The target is Immunity protein 7, from Actinomycetes.

Target sequence: MNEPLSLELKELLTELRLRGWTLIRWGPEHAPQLMAAMFQHPQDCADVFILRSQNQATAYRVPTPDSTGVFNPQAVAYQYHAPPLWTLRAILALPAPTHPQAPFCIQEPAHECFLPEGLARPVLIRPLSPSAS

Starting binder: MFKKIKKLVKKLKSEDDFDILKDIFKEIAEYVKNNDKKEAAKFAYVVAQELADNGFIVAYIIVLLLYPDALDLDDEEKKEAAKELEKAEKKKEQ

Here is the predicted structure of the unmutated complex.
């Protein structure tokens, strides 16, 4: 029943890695509190994916002028809130910021864009080996 | 160790069973600490796949994000990873 879903998720997660998204963990490795991924575009904006609890995820594009942070955004150009598969599809299909079809209207972020309270310090997860197939 | 993972996943009723999930993640972290990178990636992949096969999709995603080297395995390595781990466990039991 779940085999086709897990295959597509693996492909989408592989695409995150191939695109060079930074992976982020809050909490200890054996009991992670929250998982996220982000990609900083050269055009002073970033794409963010947050894995929420109970089969919910959030993705958004946030302006990052002057190298501002990507979490707890004040404004977003795009946001999408759905279960993880649909949310990954959406953020990875989002046109690059330079593309004529890229979203450009600024929105107020939904509360799902914000980090929960009480998180430990974040840890960046880097692959130990070079990217190869 | 893989037999223990299978037992833990069978006991897992939902992704809200945090005590069981912590035990699963602890087993992966111990394996990763005690084995080389390729073996650790294979183990993480096999545990992630066991979670997905039992319907725990969020846990599957978490393991692959925690151990992204598992995504670098080629298709043959992915297909054979569980068999290699089972063979290694049987040899240790002897």
């Amino acid at each position: 029943m779940n085999e086709p879903l897990s295959l597509e998720l693996k492909e989408l997660l592989t695409e995150l890695r191939l695109r060079g998204w930074t992976l982020i963990r809050w909490g200890p490795e054996h009991a992670p509190q929250l998982m996220a991924a982000m990609f900083q575009h050269p055009q002073d904006c970033a794409d963010v994916f947050i894995l929420r609890s109970q089969n919910q995820a959030t993705a958004y594009r946030v302006p990052t002028p002057d190298s501002t942070g990507v979490f707890n955004p004040q404004a977003v150009a795009y946001q999408y809130h759905a279960p993880p598969l649909w949310t990954l599809r959406a953020i990875l299909a989002l046109p690059a910021p330079t593309h004529p079809q890229a979203p450009f209207c600024i929105q107020e972020p939904a509360h799902e864009c914000f980090l929960p309270e009480g998180l430990a310090r974040p840890v960046l997860i880097r692959p130990l080996s070079p990217s190869a197939s | 160790m893989f037999k223990k993972i299978k037992k833990l996943v069978k006991k897992l009723k939902s992704e809200d069973d945090f005590d069981i999930l912590k035990d699963i993640f602890k087993e992966i972290a111990e394996y990763v600490k005690n084995n080389d990178k390729k073996e650790a990636a294979k183990f993480a992949y096999v545990v992630a796949q066991e979670l997905a096969d039992n319907g725990f999709i969020v846990a599957y995603i978490i393991v692959l994000l925690l151990y992204p080297d598992a995504l670098d395995l080629d298709d043959e390595e992915k297909k054979e990873a569980a068999k290699e781990l089972e063979k290694a466990e049987k040899k240790k039991e002897q």

All structures and outcomes here are a model's predictions, plausible but never checked by experiment.

The first mutant combined I62K, L65K, L71A and D72E. Binder I62 had rested against target M35 and L51, L65 against L23 and M35, and L71 against L13 and T14, while D72 formed a salt bridge with R17. With these swaps made, the predicted interaction was badly undermined, and no reliable placement emerged. Burying lysines in a greasy patch was a likely cause, though no swap was tested separately.

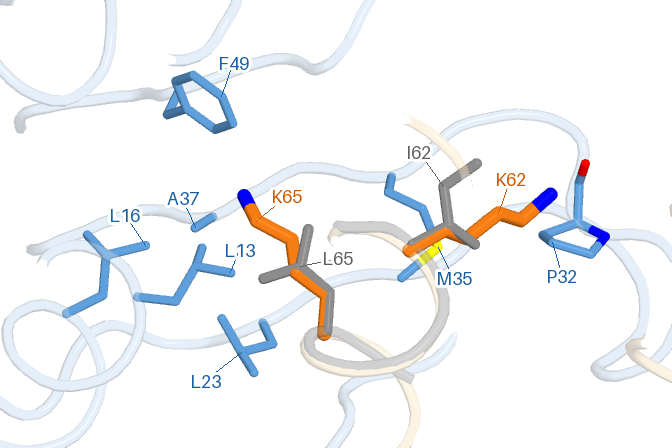
L65K and I62K on the earlier pose near target L23, M35 and A37, with old side chains gray, new ones orange and target residues blue. Each close-up shows one of several predicted models, with close polar atoms joined by dashes; some don't hold up in repeat predictions, and the text doesn't count them.

Next came V9I and L85F, at binder positions with no steady target contact. The predicted verdict was an improvement, and both were kept. Neither new residue reached the target, so the contacts did not explain the gain.

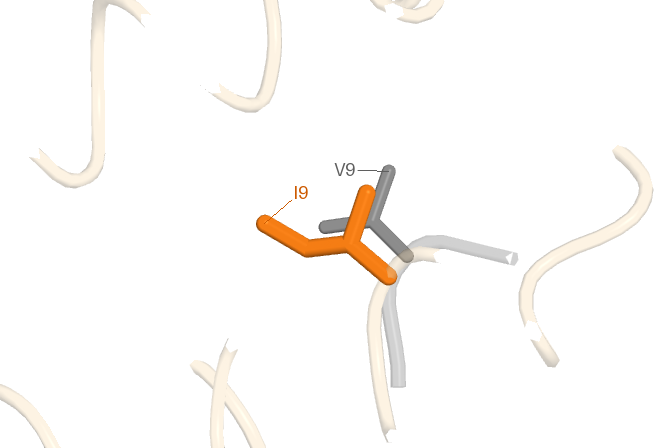
V9I, with no target residue close enough to draw.

K22R, V58R, D69S and L71R went in together. K22 had touched target A31, V58 had met L51 and N55, and L71 had met L13 and R17. D69 had bridged to R17 and hydrogen-bonded to the L128 backbone. This mutant was expected to bind far less tightly than the best design so far, and its position was uncertain. It probably suffered from trading hydrophobic contacts and a salt bridge for extra positive charge, some of it beside R17.

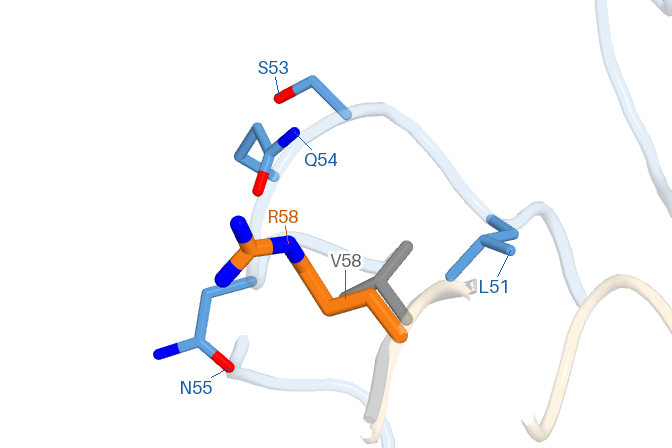
V58R on the earlier pose, near target L51, S53, Q54 and N55.

V58L changed only the valine beside target L51 and N55. It strengthened the modelled interaction and was carried forward. Leucine kept L51 and reached S53 and Q54, although binder I62 lost touch with L51 and D69 lost its bond to L128. The longer hydrophobic side chain seemed to fill this spot better.

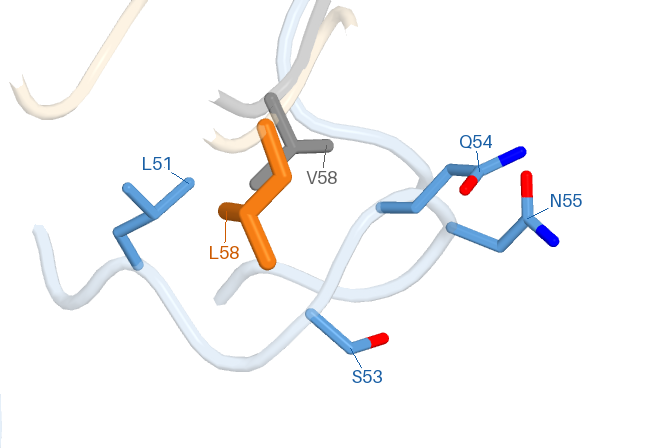
V58L beside target L51, S53, Q54 and N55.

The following mutant carried E15Q, A29G, D53K and L66E. Binder E15 had grazed target Q54, A29 had touched E29, D53 had sat near the like-charged E3, and L66 had leaned on R25 and M35. The prediction amounted to a large setback, with no dependable pose. Glutamate may have been a poor neighbor for M35, and glycine may have loosened the second helix.

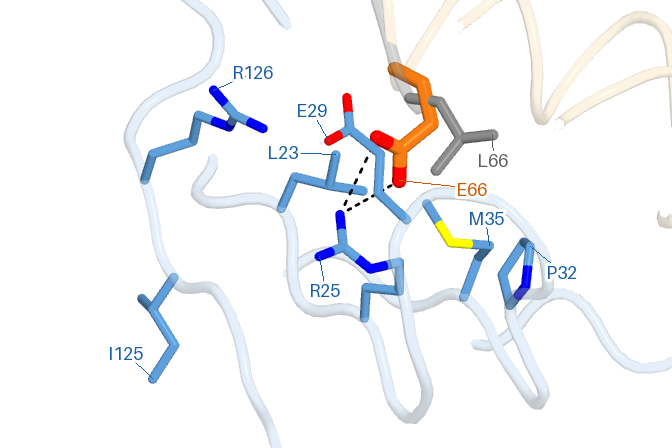
L66E among target R25, E29, P32 and M35.

L71V shortened the leucine lying against target L13 and R17. Taken alone, it was predicted to bind far less tightly than the best design so far. Valine touched T14 and R17 but no longer L13, suggesting that leucine's reach mattered. Valine is also less comfortable in a helix.

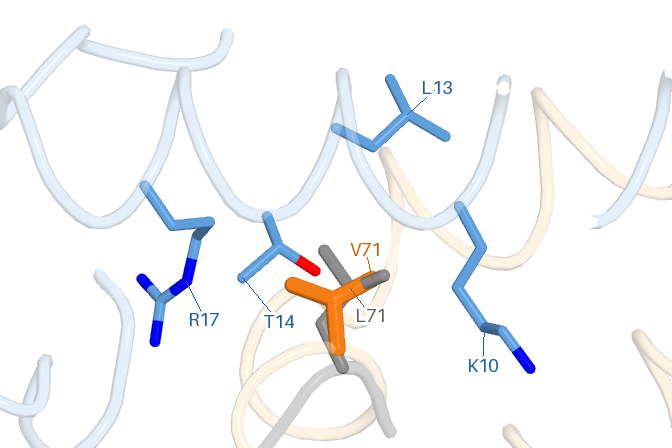
L71V near target K10, L13, T14 and R17.

D53N, L58M, L65M and L66K were tried as a set. D53 had been near target E3, L58 against L51, S53 and Q54, L65 against L23 and M35, and L66 against R25 and M35. Once they were in, the computed interaction was much weaker. The binder sat differently, with N53 hydrogen-bonded to target R121, M58 on F71, M65 on T22 and M38, and K66 skimming S67. A lysine beside target R25 might have disfavored the original pose, but blame could not be assigned.

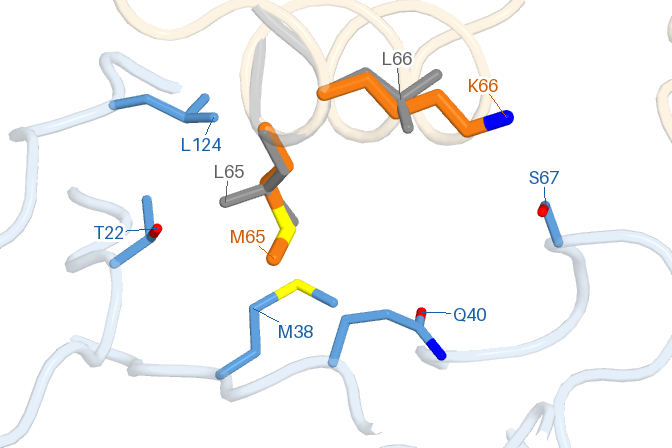
L65M and L66K near target T22, M38 and S67, with the old binder laid onto the new pose.

Another mutant paired I61V with L71W. I61 had nestled among target L9, L13, L51 and P84, and L71 had met L13 and R17. In sum, the model showed a severe setback and could not place the binder convincingly. Valine might have underfilled the pocket, or tryptophan might have crowded the target's helix.

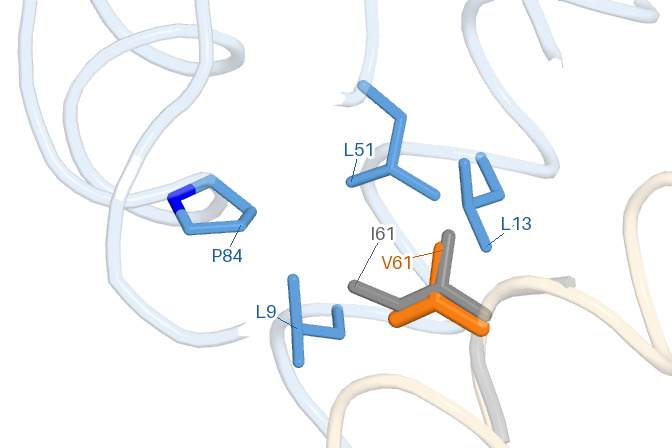
I61V on the earlier pose, amid target L9, L13, L51 and P84.

E15K, K22I, F25K and K78N came next. E15 had brushed target Q54, K22 had touched A31, F25 had lain on H30 and P32, and K78 had been near the like-charged K10. Predicted binding fell far below that of the best design so far. K15 made no steady contact, I22 kept A31, N78 grazed K10, and K25 kept H30 and formed a salt bridge with E29. Binder F18, Q49 and Y60 gained contacts, but A29 and Y67 lost target E29, and L66 lost R25. The new bridge may have displaced more useful interactions.

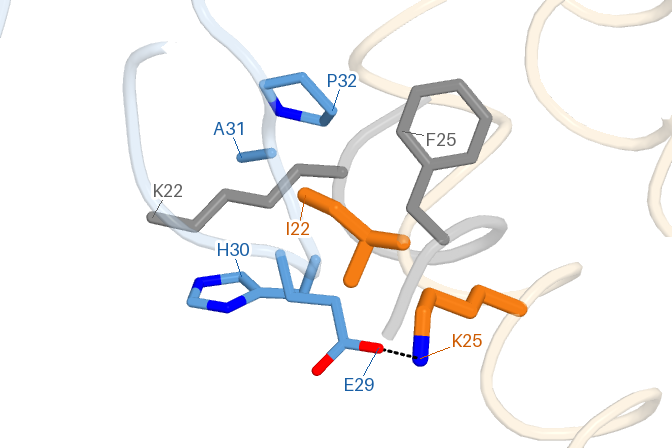
F25K and K22I along target E29, H30, A31 and P32.

K22M replaced just the lysine touching target A31. The modelled interaction was preserved, and the swap was not adopted. Methionine made the same contact, so the charge seemed dispensable.

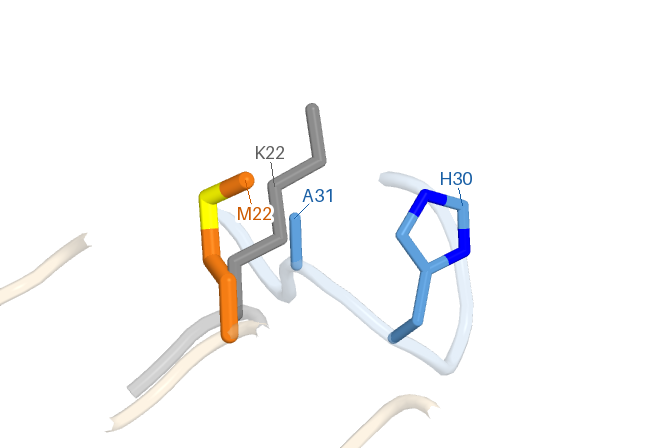
K22M beside target H30 and A31.

A41K and K78L altered an alanine with no steady target contact and the lysine near target K10. The computed result was a major setback, with no trustworthy placement. Removing a repulsion should not obviously hurt, so A41K might have disturbed the binder's own fold, though the contacts could not show that.

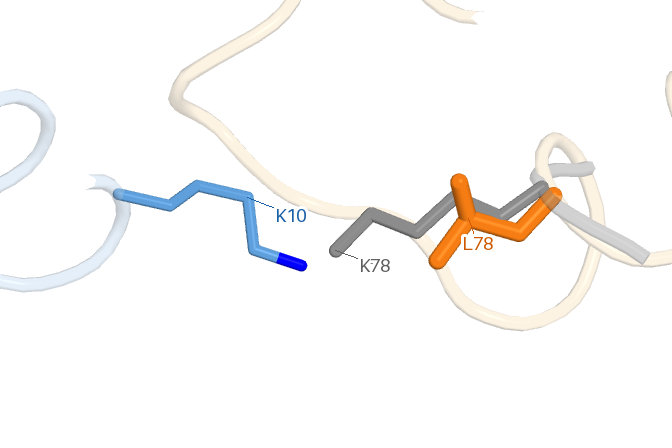
K78L on the earlier pose, near target K10.

Y60F was then combined with L71V. The tyrosine had touched target S6 and hydrogen-bonded to its backbone, while L71 had contacted L13 and R17. This pair was expected to bind far more weakly than the best design so far. F60 shifted to target P122 and L124, V71 only skimmed L124 and R126, and binder D69 lost its bridge to R17. Phenylalanine lacks the hydrogen-bonding hydroxyl, but L71V had already been costly alone, leaving Y60F's share unclear.

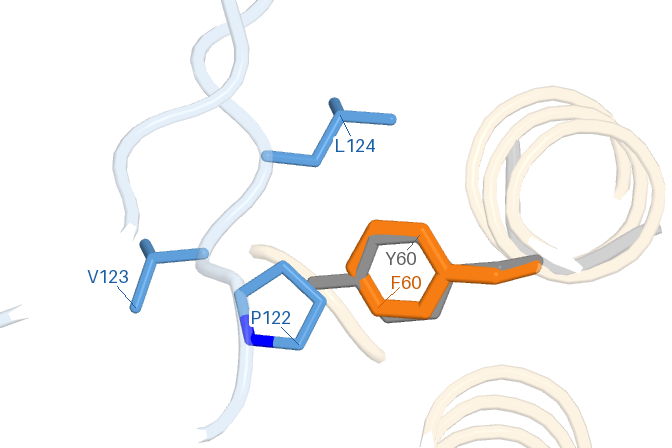
Y60F near target P122, V123 and L124, with the old binder laid onto the new pose.

I62F and L71K changed the residues resting on target M35 and on L13 and R17, respectively. With both made, the predicted interaction was greatly weakened and the pose was unresolved. The ring might have been too bulky beside M35, and the lysine might have been repelled by R17.

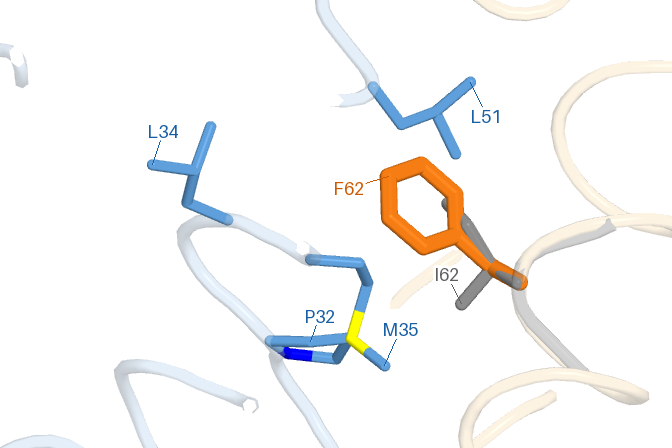
I62F on the earlier pose, near target P32, L34, M35 and L51.

K22S and L65M replaced the lysine on target A31 and the leucine on L23 and M35. The model's verdict was an improvement, and both stayed. S22 hydrogen-bonded to the H30 backbone, M65 kept leucine's partners and added A36, and binder L64 picked up K10. Flexible methionine plausibly fitted further into the hydrophobic patch, though this mutant could not separate the two effects.

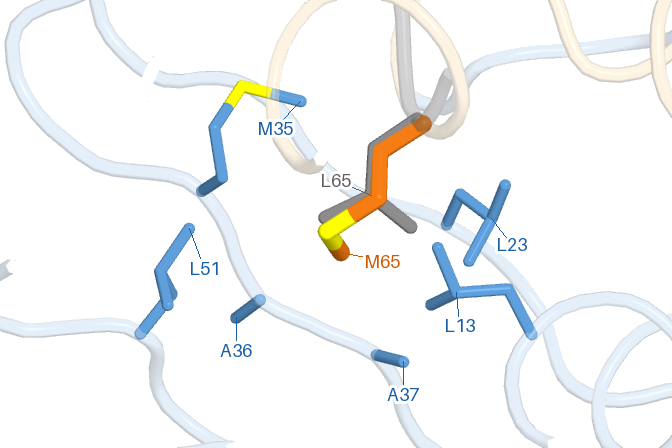
L65M among target L23, M35, A36 and A37.

E15P and V47T involved a loop residue grazing target Q54 and a valine with no steady contact. This mutant was predicted to bind about as tightly as the best design so far, and was set aside. P15 still grazed Q54 and T47 stayed clear, consistent with both being peripheral.

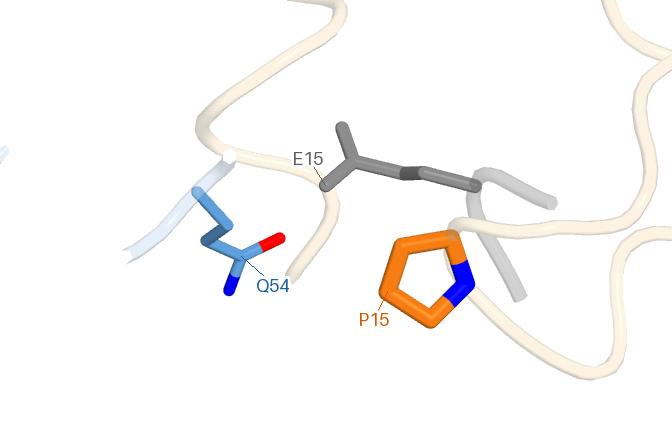
E15P near target Q54.

In the mutant with M1S, I5V, N54K and K78L, only K78 had had a target neighbor, the like-charged K10. Together the swaps strengthened the predicted interaction, and all were kept. None of the new residues steadily touched the target, but binder Y45 now met K10, the L71 backbone hydrogen-bonded to K10, and Q49 hydrogen-bonded to S6. Removing the repulsion may have let K10 settle against the binder. That would implicate A41K in the earlier K78L setback, although K78L was never tested alone.

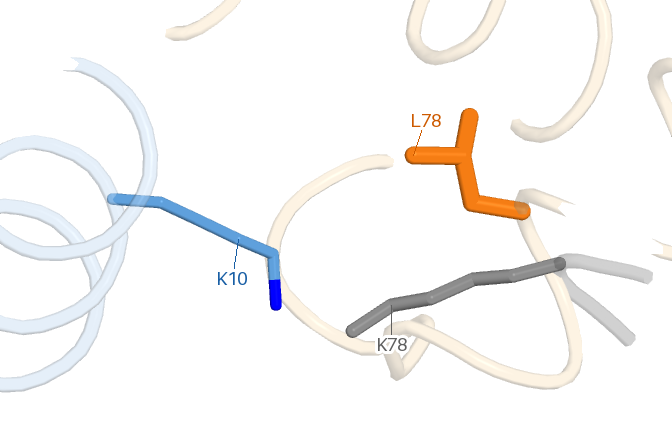
K78L near target K10.

F25Q and K37Q changed the ring on target H30 and P32 and a lysine that by then had no steady contact. The predicted change was neutral, so neither was kept. Q25 held H30 but lost P32, while Q37 reached L128. Either the ring was dispensable or the new contact offset its loss.

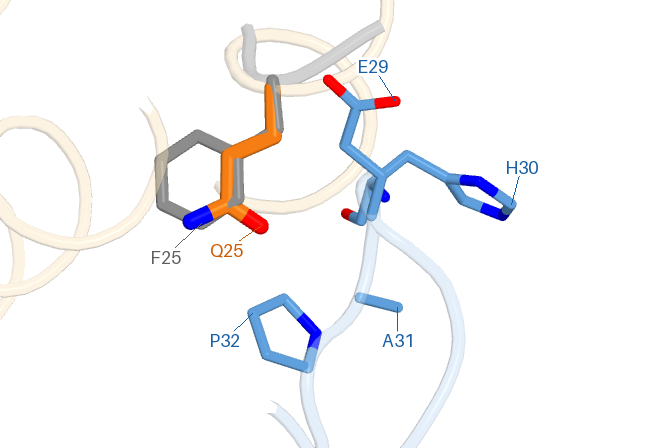
F25Q along target E29, H30, A31 and P32.

S22K restored lysine in place of the serine bonded to the target's H30 backbone. On its own, it was expected to bind about as well as the best design so far, and serine stayed. K22 lay against H30 and A31, while binder K26 lost H30. This suggested that L65M had supplied most of the earlier joint gain.

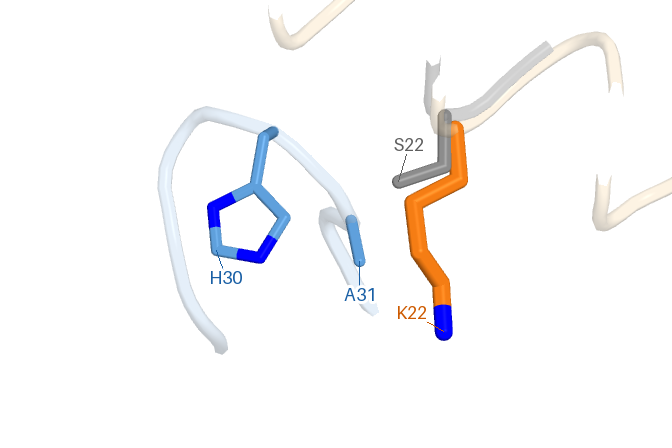
S22K beside target H30 and A31.

The best design overall carried M1S, I5V, V9I, K22S, N54K, V58L, L65M, K78L and L85F. It was predicted to be far better than the start, with a confidently modelled interface.

Final binder: SFKKVKKLIKKLKSEDDFDILSDIFKEIAEYVKNNDKKEAAKFAYVVAQELADKGFILAYIIVLMLYPDALDLDDEELKEAAKEFEKAEKKKEQ

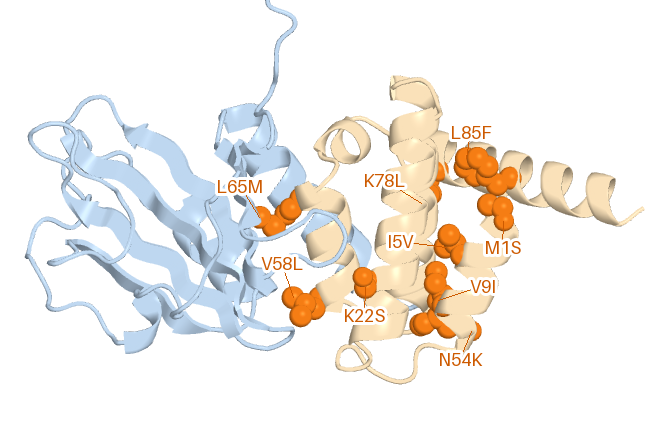
The final complex, target pale blue and binder pale orange, with side chains that differ from the start as orange spheres.

For this target, the predictions favored a hydrophobic face on the binder's fourth helix: L58 against target L51, S53 and Q54, I61 among L9, L13, L51 and P84, I62 and L66 on M35, and M65 on L23, M35 and A36. On the next helix, they favored leucine at 71, long enough to reach L13. The clearest evidence was for 58 and 71, where single swaps preferred leucine over valine.

Around that core, the favored design had binder D69 and D72 bridging to target R17, Y60 and Q49 hydrogen-bonding to S6, Y67 bonding to E29, and an uncharged residue at 78 near K10. Position 22 accepted serine, lysine or methionine. The predictions argued against shortening L71 and, less firmly because those swaps came in groups, against charges at 58, 62, 65, 66 or 71, large rings at 62 or 71, and lysine at 25 or 41.